Interviewer: The starting design is an antibody Fv against a CENP-V/GFA domain-containing protein from Sulfitobacter.

Target: MSEQIELSGNCMCGAVTVTATASDPVLRACHCEMCRQHNSFAFVNIQTDADSIKISGPVKVFKSSDWAQRAFCETCGSTLWCGMQHDGSRNLAAGLFPDLGGAKMVQEYFSDDCLIGDGFAGDHQKLTRQETFALFAPSEGDNQ

Starting design: VH: QVQLQESGPGLVKPSETLSLTCTVSGFPDPVFNLHWVRQAPGKGLEWLGVIYSDGDTHYNTPFTSRLTISVDTSKNQFSLKLSSVTAADTAVYYCARLLQSYLYHWGQGTLVTVSS VL: EIVLTQSPDFQSVTPKEKVTITCRASQSVGTNLHWYQQKPDQSPKLLIKHASTLQSGIPSRFSGSGSGTDFTLTINSLEAEDAATYYCQQISNYQVTFGQGTKLEIK

The two are predicted to dock like this:
Amino acid sequence: MSEQIELSGNCMCGAVTVTATASDPVLRACHCEMCRQHNSFAFVNIQTDADSIKISGPVKVFKSSDWAQRAFCETCGSTLWCGMQHDGSRNLAAGLFPDLGGAKMVQEYFSDDCLIGDGFAGDHQKLTRQETFALFAPSEGDNQ
Amino acid sequence: QVQLQESGPGLVKPSETLSLTCTVSGFPDPVFNLHWVRQAPGKGLEWLGVIYSDGDTHYNTPFTSRLTISVDTSKNQFSLKLSSVTAADTAVYYCARLLQSYLYHWGQGTLVTVSS
Amino acid sequence: EIVLTQSPDFQSVTPKEKVTITCRASQSVGTNLHWYQQKPDQSPKLLIKHASTLQSGIPSRFSGSGSGTDFTLTINSLEAEDAATYYCQQISNYQVTFGQGTKLEIK
């Protein structure tokens, strides 16, 4: 059985606190244009148990598309999470946590959008835009 | 911790409007969703619709003409109104909150009987 | 809209047997397929999330597998308390659908 870890972190100014547990703590990166605009390069998140997430403090949310939402500290601007409205997901920014419990990167999404070409070092899966859409959308581009 | 509780009349007359409220406590995030699901006696689960914190709503196709879901964010209260009810609308009505594509928080459910 | 079809609709089973319930989606849902247990007069209870991840507090005799369109819930050594109705669920384009349910009775 996987080891559960506890994560505790905060934004840059300390006004937002975040706690969660992670039964399968892995890292993922997204290189899409909006993630780069919000996070300077890639959005790196840590997988957590969604039902364990507790966030307290001045959180502001921006709906960046019909589907995506992005949260940050209203006081200092620190990125907190990115998620999709329809599924209620909140992918927590890995940088909030001083200790990731040895979590490793397992996937990079939108790797063909990566500005430096190769992304993060490692032997993990790197998905193109098309491959990323295939994981998340049963009918990409089809309104029928 | 998030808690959901349905309330409203247990008996509604045919052709009238069924009205329910879901009250949310243990309040957490500026971003939320609230789904309504019903279950007729002896039958399966039937999704009715959802409302989000920005007021966006989506309804199951058969209910688009009769269903209104709304929210009063100042009271953390969500409302369901189903017009022109018949005996087929007799069911236990649940409110529920979705996390990462699965419905996790559920209310206890409230039975609504449509009868003369 | 994505239709979820469960099989079987009903099954009468002996304690300690292995039970398999299937859920088929009309279009791929990736691994976003979830399983619930519902006992009489109770709200549904999450068993398995994202096809194969066991929810905290659920006995290890329950397991799930599958991706895309074909999913399986397995109970490896059935106990009397497992008599219930089981549902699969997905969400796509803001629309939630459930399977029609599988009722298990214990002999």

How does it sit?

Designer: The structures and the changes in binding are all computed, with nothing measured at the bench. Numbering is sequential along each chain; H: and L: mark the binder's heavy and light chains, and unprefixed residues are the target's.

H:Y52, H:L98, L:I91 and L:Y94 gather around the helical stretch from Q85 to D87, while H:Q100 and H:S101 hydrogen-bond to D87, backbone to backbone. H:D29 and H:D54 form salt bridges with R90 and K63, respectively.

Interviewer: What does V to A at position H:31 do?

Designer: The valine, in CDR-H1, rests against V61 and W81. This candidate is predicted to bind more tightly and becomes the running best. Alanine keeps both contacts, and H:P30 now reaches V61, so a smaller side chain may let the loop settle against this nonpolar patch.

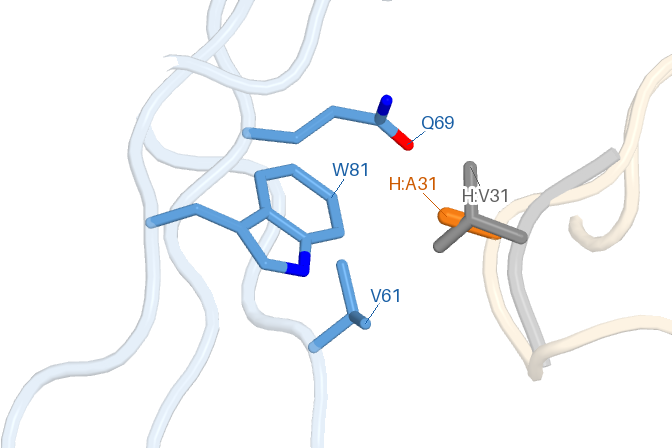
V to A at position H:31, with the old side chain gray, the new one orange, and target residues V61, Q69 and W81 blue. These views use one predicted model apiece and draw its polar contacts as dashes; the text goes by what most predictions agree on, which may be fewer bonds.

Interviewer: And L to F at position H:98?

Designer: This CDR-H3 leucine lies against D87. With phenylalanine, the design is predicted to bind far more weakly. No reliable pose emerges, so I can only infer that a rigid ring fits poorly here.

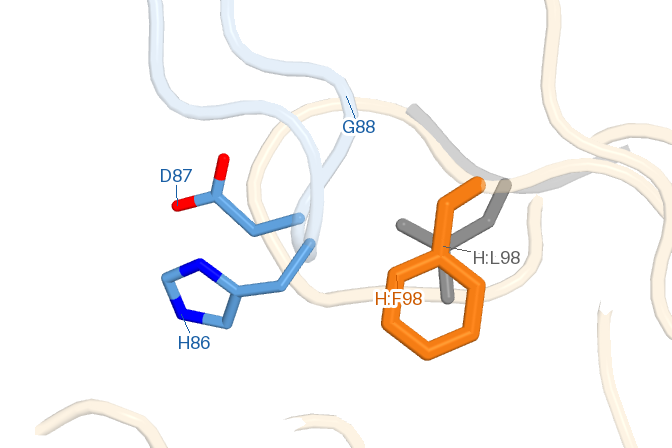
L to F at position H:98, beside H86, D87 and G88.

Interviewer: What about D to E at position H:29 with L to N at position H:99?

Designer: The aspartate pairs with R90, and the leucine touches D51. The candidate is predicted to bind much more weakly, and its placement is uncertain. Either lengthening the acid or losing the leucine's nonpolar surface could be responsible.

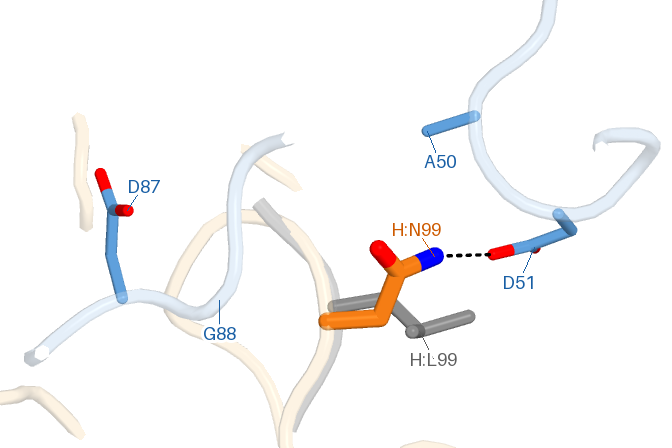
L to N at position H:99, near A50, D51 and D87.

Interviewer: How about S to A at position H:101 with K to Y at position L:49?

Designer: The serine bonds to D87 through its backbone, and the framework lysine forms a salt bridge with D51 in the running best. Predicted binding is far weaker, with no dependable structure. Alanine could still make a backbone bond, so I suspect the lost charge, though the replacements are not separated.

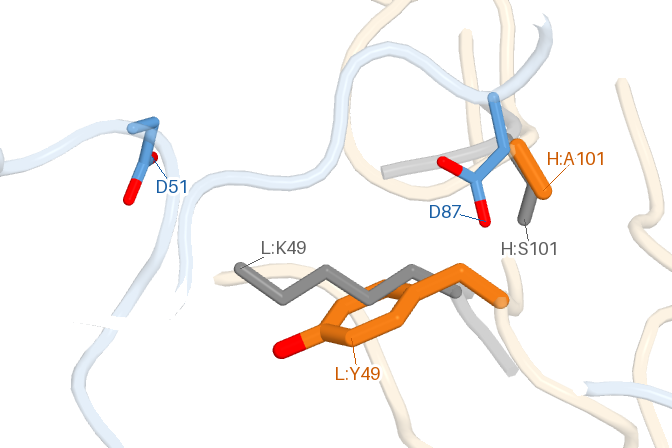
S to A at position H:101 and K to Y at position L:49, with D51 and D87.

Interviewer: Suppose D to E at position H:29 comes with Y to W at position H:52?

Designer: The aspartate meets R90, while the CDR-H2 tyrosine lies on Q85 and H86 and hydrogen-bonds to the H86 backbone. This pair is also predicted to bind far more weakly and cannot be placed reliably. Tryptophan is bulkier and lacks the hydroxyl, but the glutamate may contribute too.

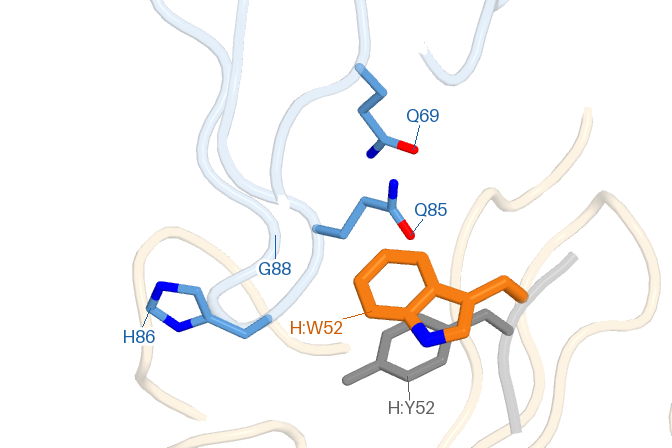
Y to W at position H:52, near Q69, Q85 and H86.

Interviewer: What of L to H at position H:98 with K to Y at position L:49?

Designer: The leucine contacts D87, and the lysine pairs with D51. The result is predicted to bind much more weakly, leaving no trustworthy contacts to read. A ring at H:98 and a missing salt bridge are both plausible causes.

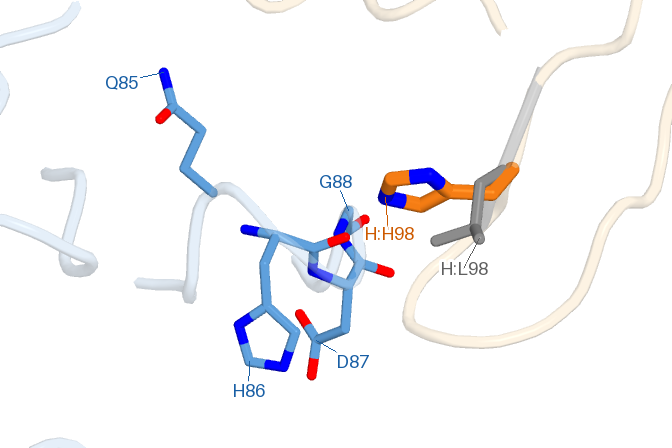
L to H at position H:98, overlaid on the earlier design's pose, with Q85, H86 and D87.

Interviewer: And L to Y at position H:99 alone?

Designer: That leucine sits against D51. With tyrosine, the candidate is predicted to bind far more weakly. Its pose is unresolved, but the larger side chain may crowd the helix carrying A50 and D51.

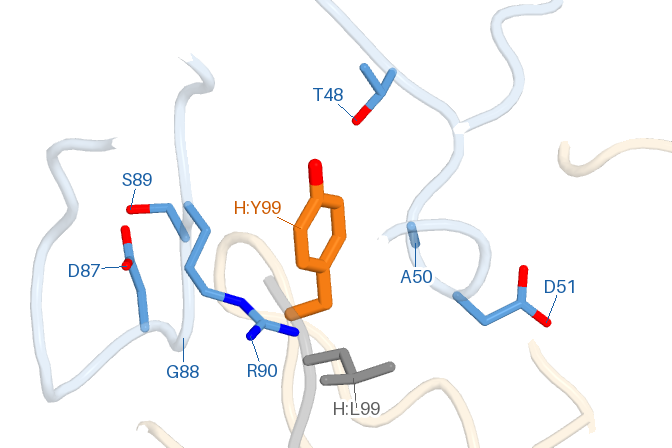
L to Y at position H:99, among A50, D51, D87 and R90.

Interviewer: What happens with A to S at position H:31 and Y to F at position H:52?

Designer: The alanine touches V61 and W81; the tyrosine touches Q85 and H86 and bonds to the latter's backbone. This candidate is predicted to bind more weakly. Serine keeps W81 and gains a hydrogen bond to Q69, but both it and H:P30 lose V61. Phenylalanine retains only Q85, and H:D54 loses its bond to Q85. The new bond probably cannot repay those losses.

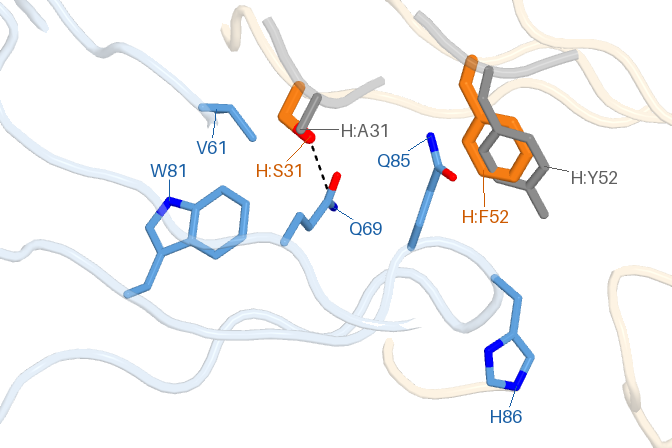
A to S at position H:31 and Y to F at position H:52, with V61, Q69, W81, Q85 and H86.

Interviewer: How does L to Q at position H:98 fare with Q to S at position H:100?

Designer: The leucine rests on D87, while the glutamine touches A50 and bonds to the D87 backbone. The design is predicted to bind far more weakly, without a clear pose. A polar amide may suit H:98 poorly, though this pair cannot establish that.

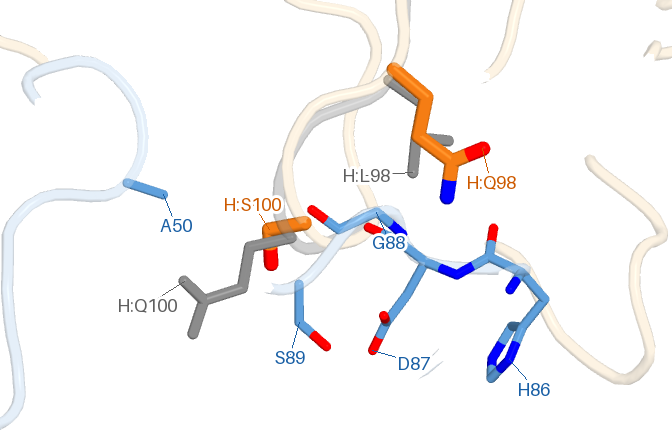
L to Q at position H:98 and Q to S at position H:100, overlaid on the earlier design's pose, with A50, H86 and D87.

Interviewer: And L to M at position H:98 with I to S at position L:91?

Designer: The leucine meets D87, and the CDR-L3 isoleucine meets H86. This candidate is predicted to bind more tightly, so both replacements join H:A31 in the running best. Methionine keeps the D87 contact, while serine only grazes H86. A flexible nonpolar chain and a smaller residue nearby may ease the fit, but neither earns the credit alone.

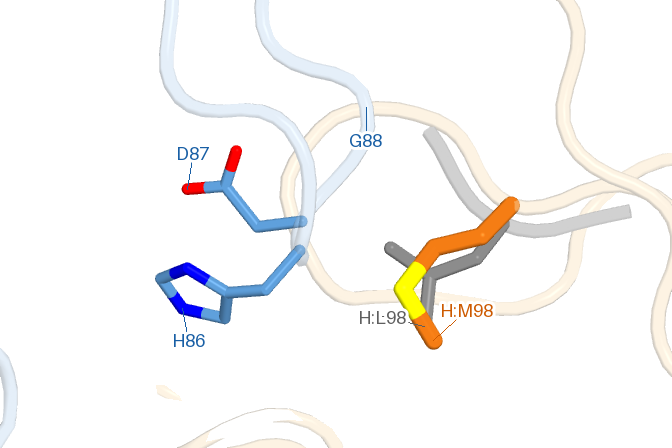
L to M at position H:98, beside H86, D87 and G88.

Interviewer: What about P to D at position H:28 with Q to S at position H:100?

Designer: The proline has no lasting target contact; the glutamine touches A50 and bonds to D87. The pair is predicted to bind more tightly and is carried forward. The new aspartate forms a salt bridge with R90, and serine gives up A50 but keeps the backbone bond. The added charge plausibly helps, especially with the positive H:R97 near R90, though its effect is not isolated. Serine's presence here also points toward H:Q98 as the earlier problem.

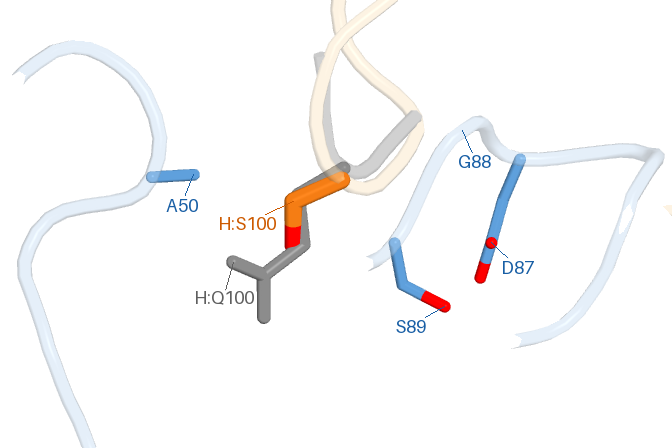
Q to S at position H:100, near A50, D87 and G88.

Interviewer: What does Y to F at position H:104 change?

Designer: The tyrosine lies against D51. The candidate is predicted to bind about as tightly, so the running best keeps tyrosine. Phenylalanine makes the same contact, suggesting that the hydroxyl adds little.

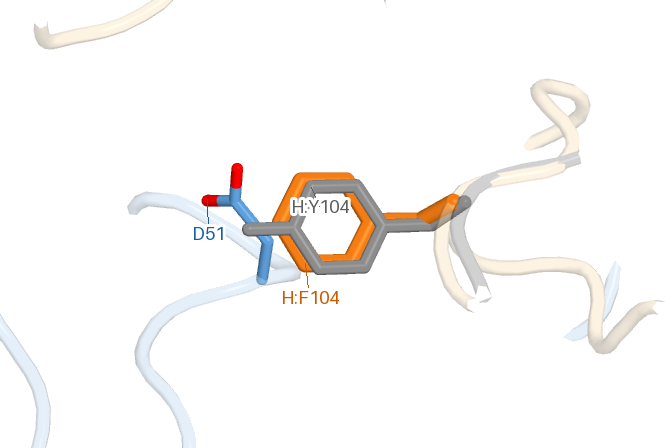
Y to F at position H:104, beside D51.

Interviewer: How about D to Y at position H:28 with M to Y at position H:98?

Designer: The aspartate pairs with R90, and the methionine contacts D87. This design is predicted to bind much more weakly, with no convincing placement. It removes a charge and again puts a ring at H:98, and either could be costly.

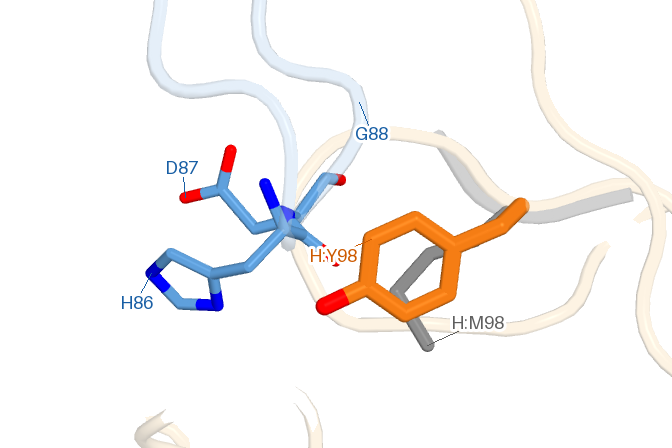
M to Y at position H:98, overlaid on the earlier design's pose, with H86, D87 and G88.

Interviewer: And M to H at position H:98 by itself?

Designer: Methionine rests on D87. With histidine, the candidate is predicted to bind far more weakly. Yet it still touches D87 and adds a hydrogen bond to the H86 backbone, so the contacts do not explain the drop. Burying a polar ring may cost more than the bond returns.

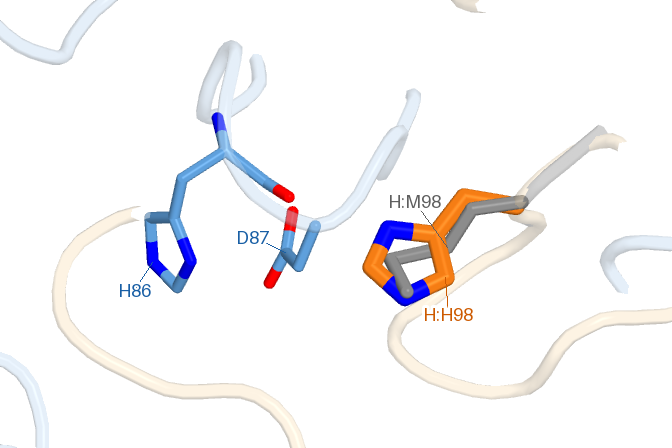
M to H at position H:98, beside H86 and D87.

Interviewer: What of P to G at position H:30 with Y to F at position H:102?

Designer: The proline sits on V59, and the tyrosine just brushes A50 and D51. Predicted binding is essentially unchanged, and the running best stands. Glycine skims V61 and phenylalanine skims A50, while H:D28 gains a bond to the I55 backbone and H:D29 leans on I55. These gains may offset the lost proline contact.

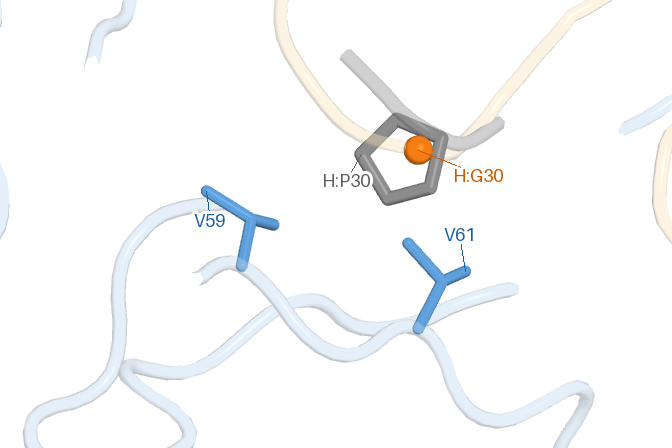
P to G at position H:30, near V59 and V61.

Interviewer: Which design comes out best overall?

Designer: The one carrying H:D28, H:A31, H:M98, H:S100 and L:S91. It is predicted to bind far more tightly than the start, with a confidently modelled interface.

Its sequence: VH: QVQLQESGPGLVKPSETLSLTCTVSGFDDPAFNLHWVRQAPGKGLEWLGVIYSDGDTHYNTPFTSRLTISVDTSKNQFSLKLSSVTAADTAVYYCARMLSSYLYHWGQGTLVTVSS VL: EIVLTQSPDFQSVTPKEKVTITCRASQSVGTNLHWYQQKPDQSPKLLIKHASTLQSGIPSRFSGSGSGTDFTLTINSLEAEDAATYYCQQSSNYQVTFGQGTKLEIK

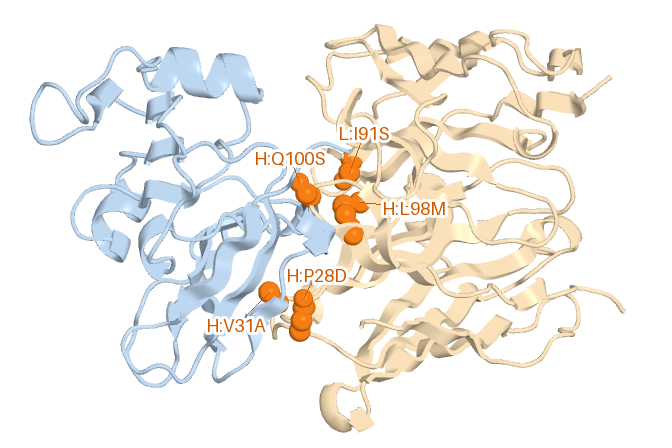
The whole final complex, with the target pale blue, the binder pale orange, and side chains that differ from the start as orange spheres.

Interviewer: So what does this target want from a binder?

Designer: The predictions favor complementary charges: H:D28 and H:D29 facing R90, H:D54 and H:D56 facing K63, and L:K49 facing D51. They favor a small nonpolar residue at H:31 against V61 and W81. Around Q85 to D87, the preferred design has tyrosines at H:52 and L:94, backbone bonds from H:100 and H:101, and a flexible methionine at H:98 together with a small serine at L:91.

The hydroxyls at H:102 and H:104 appear dispensable. The predictions argue against rings at H:98 and tyrosine at H:99. Less certainly, because those replacements come in pairs, they also disfavor polar amides at either position, a longer acid at H:29, and giving up H:Y52 or L:K49.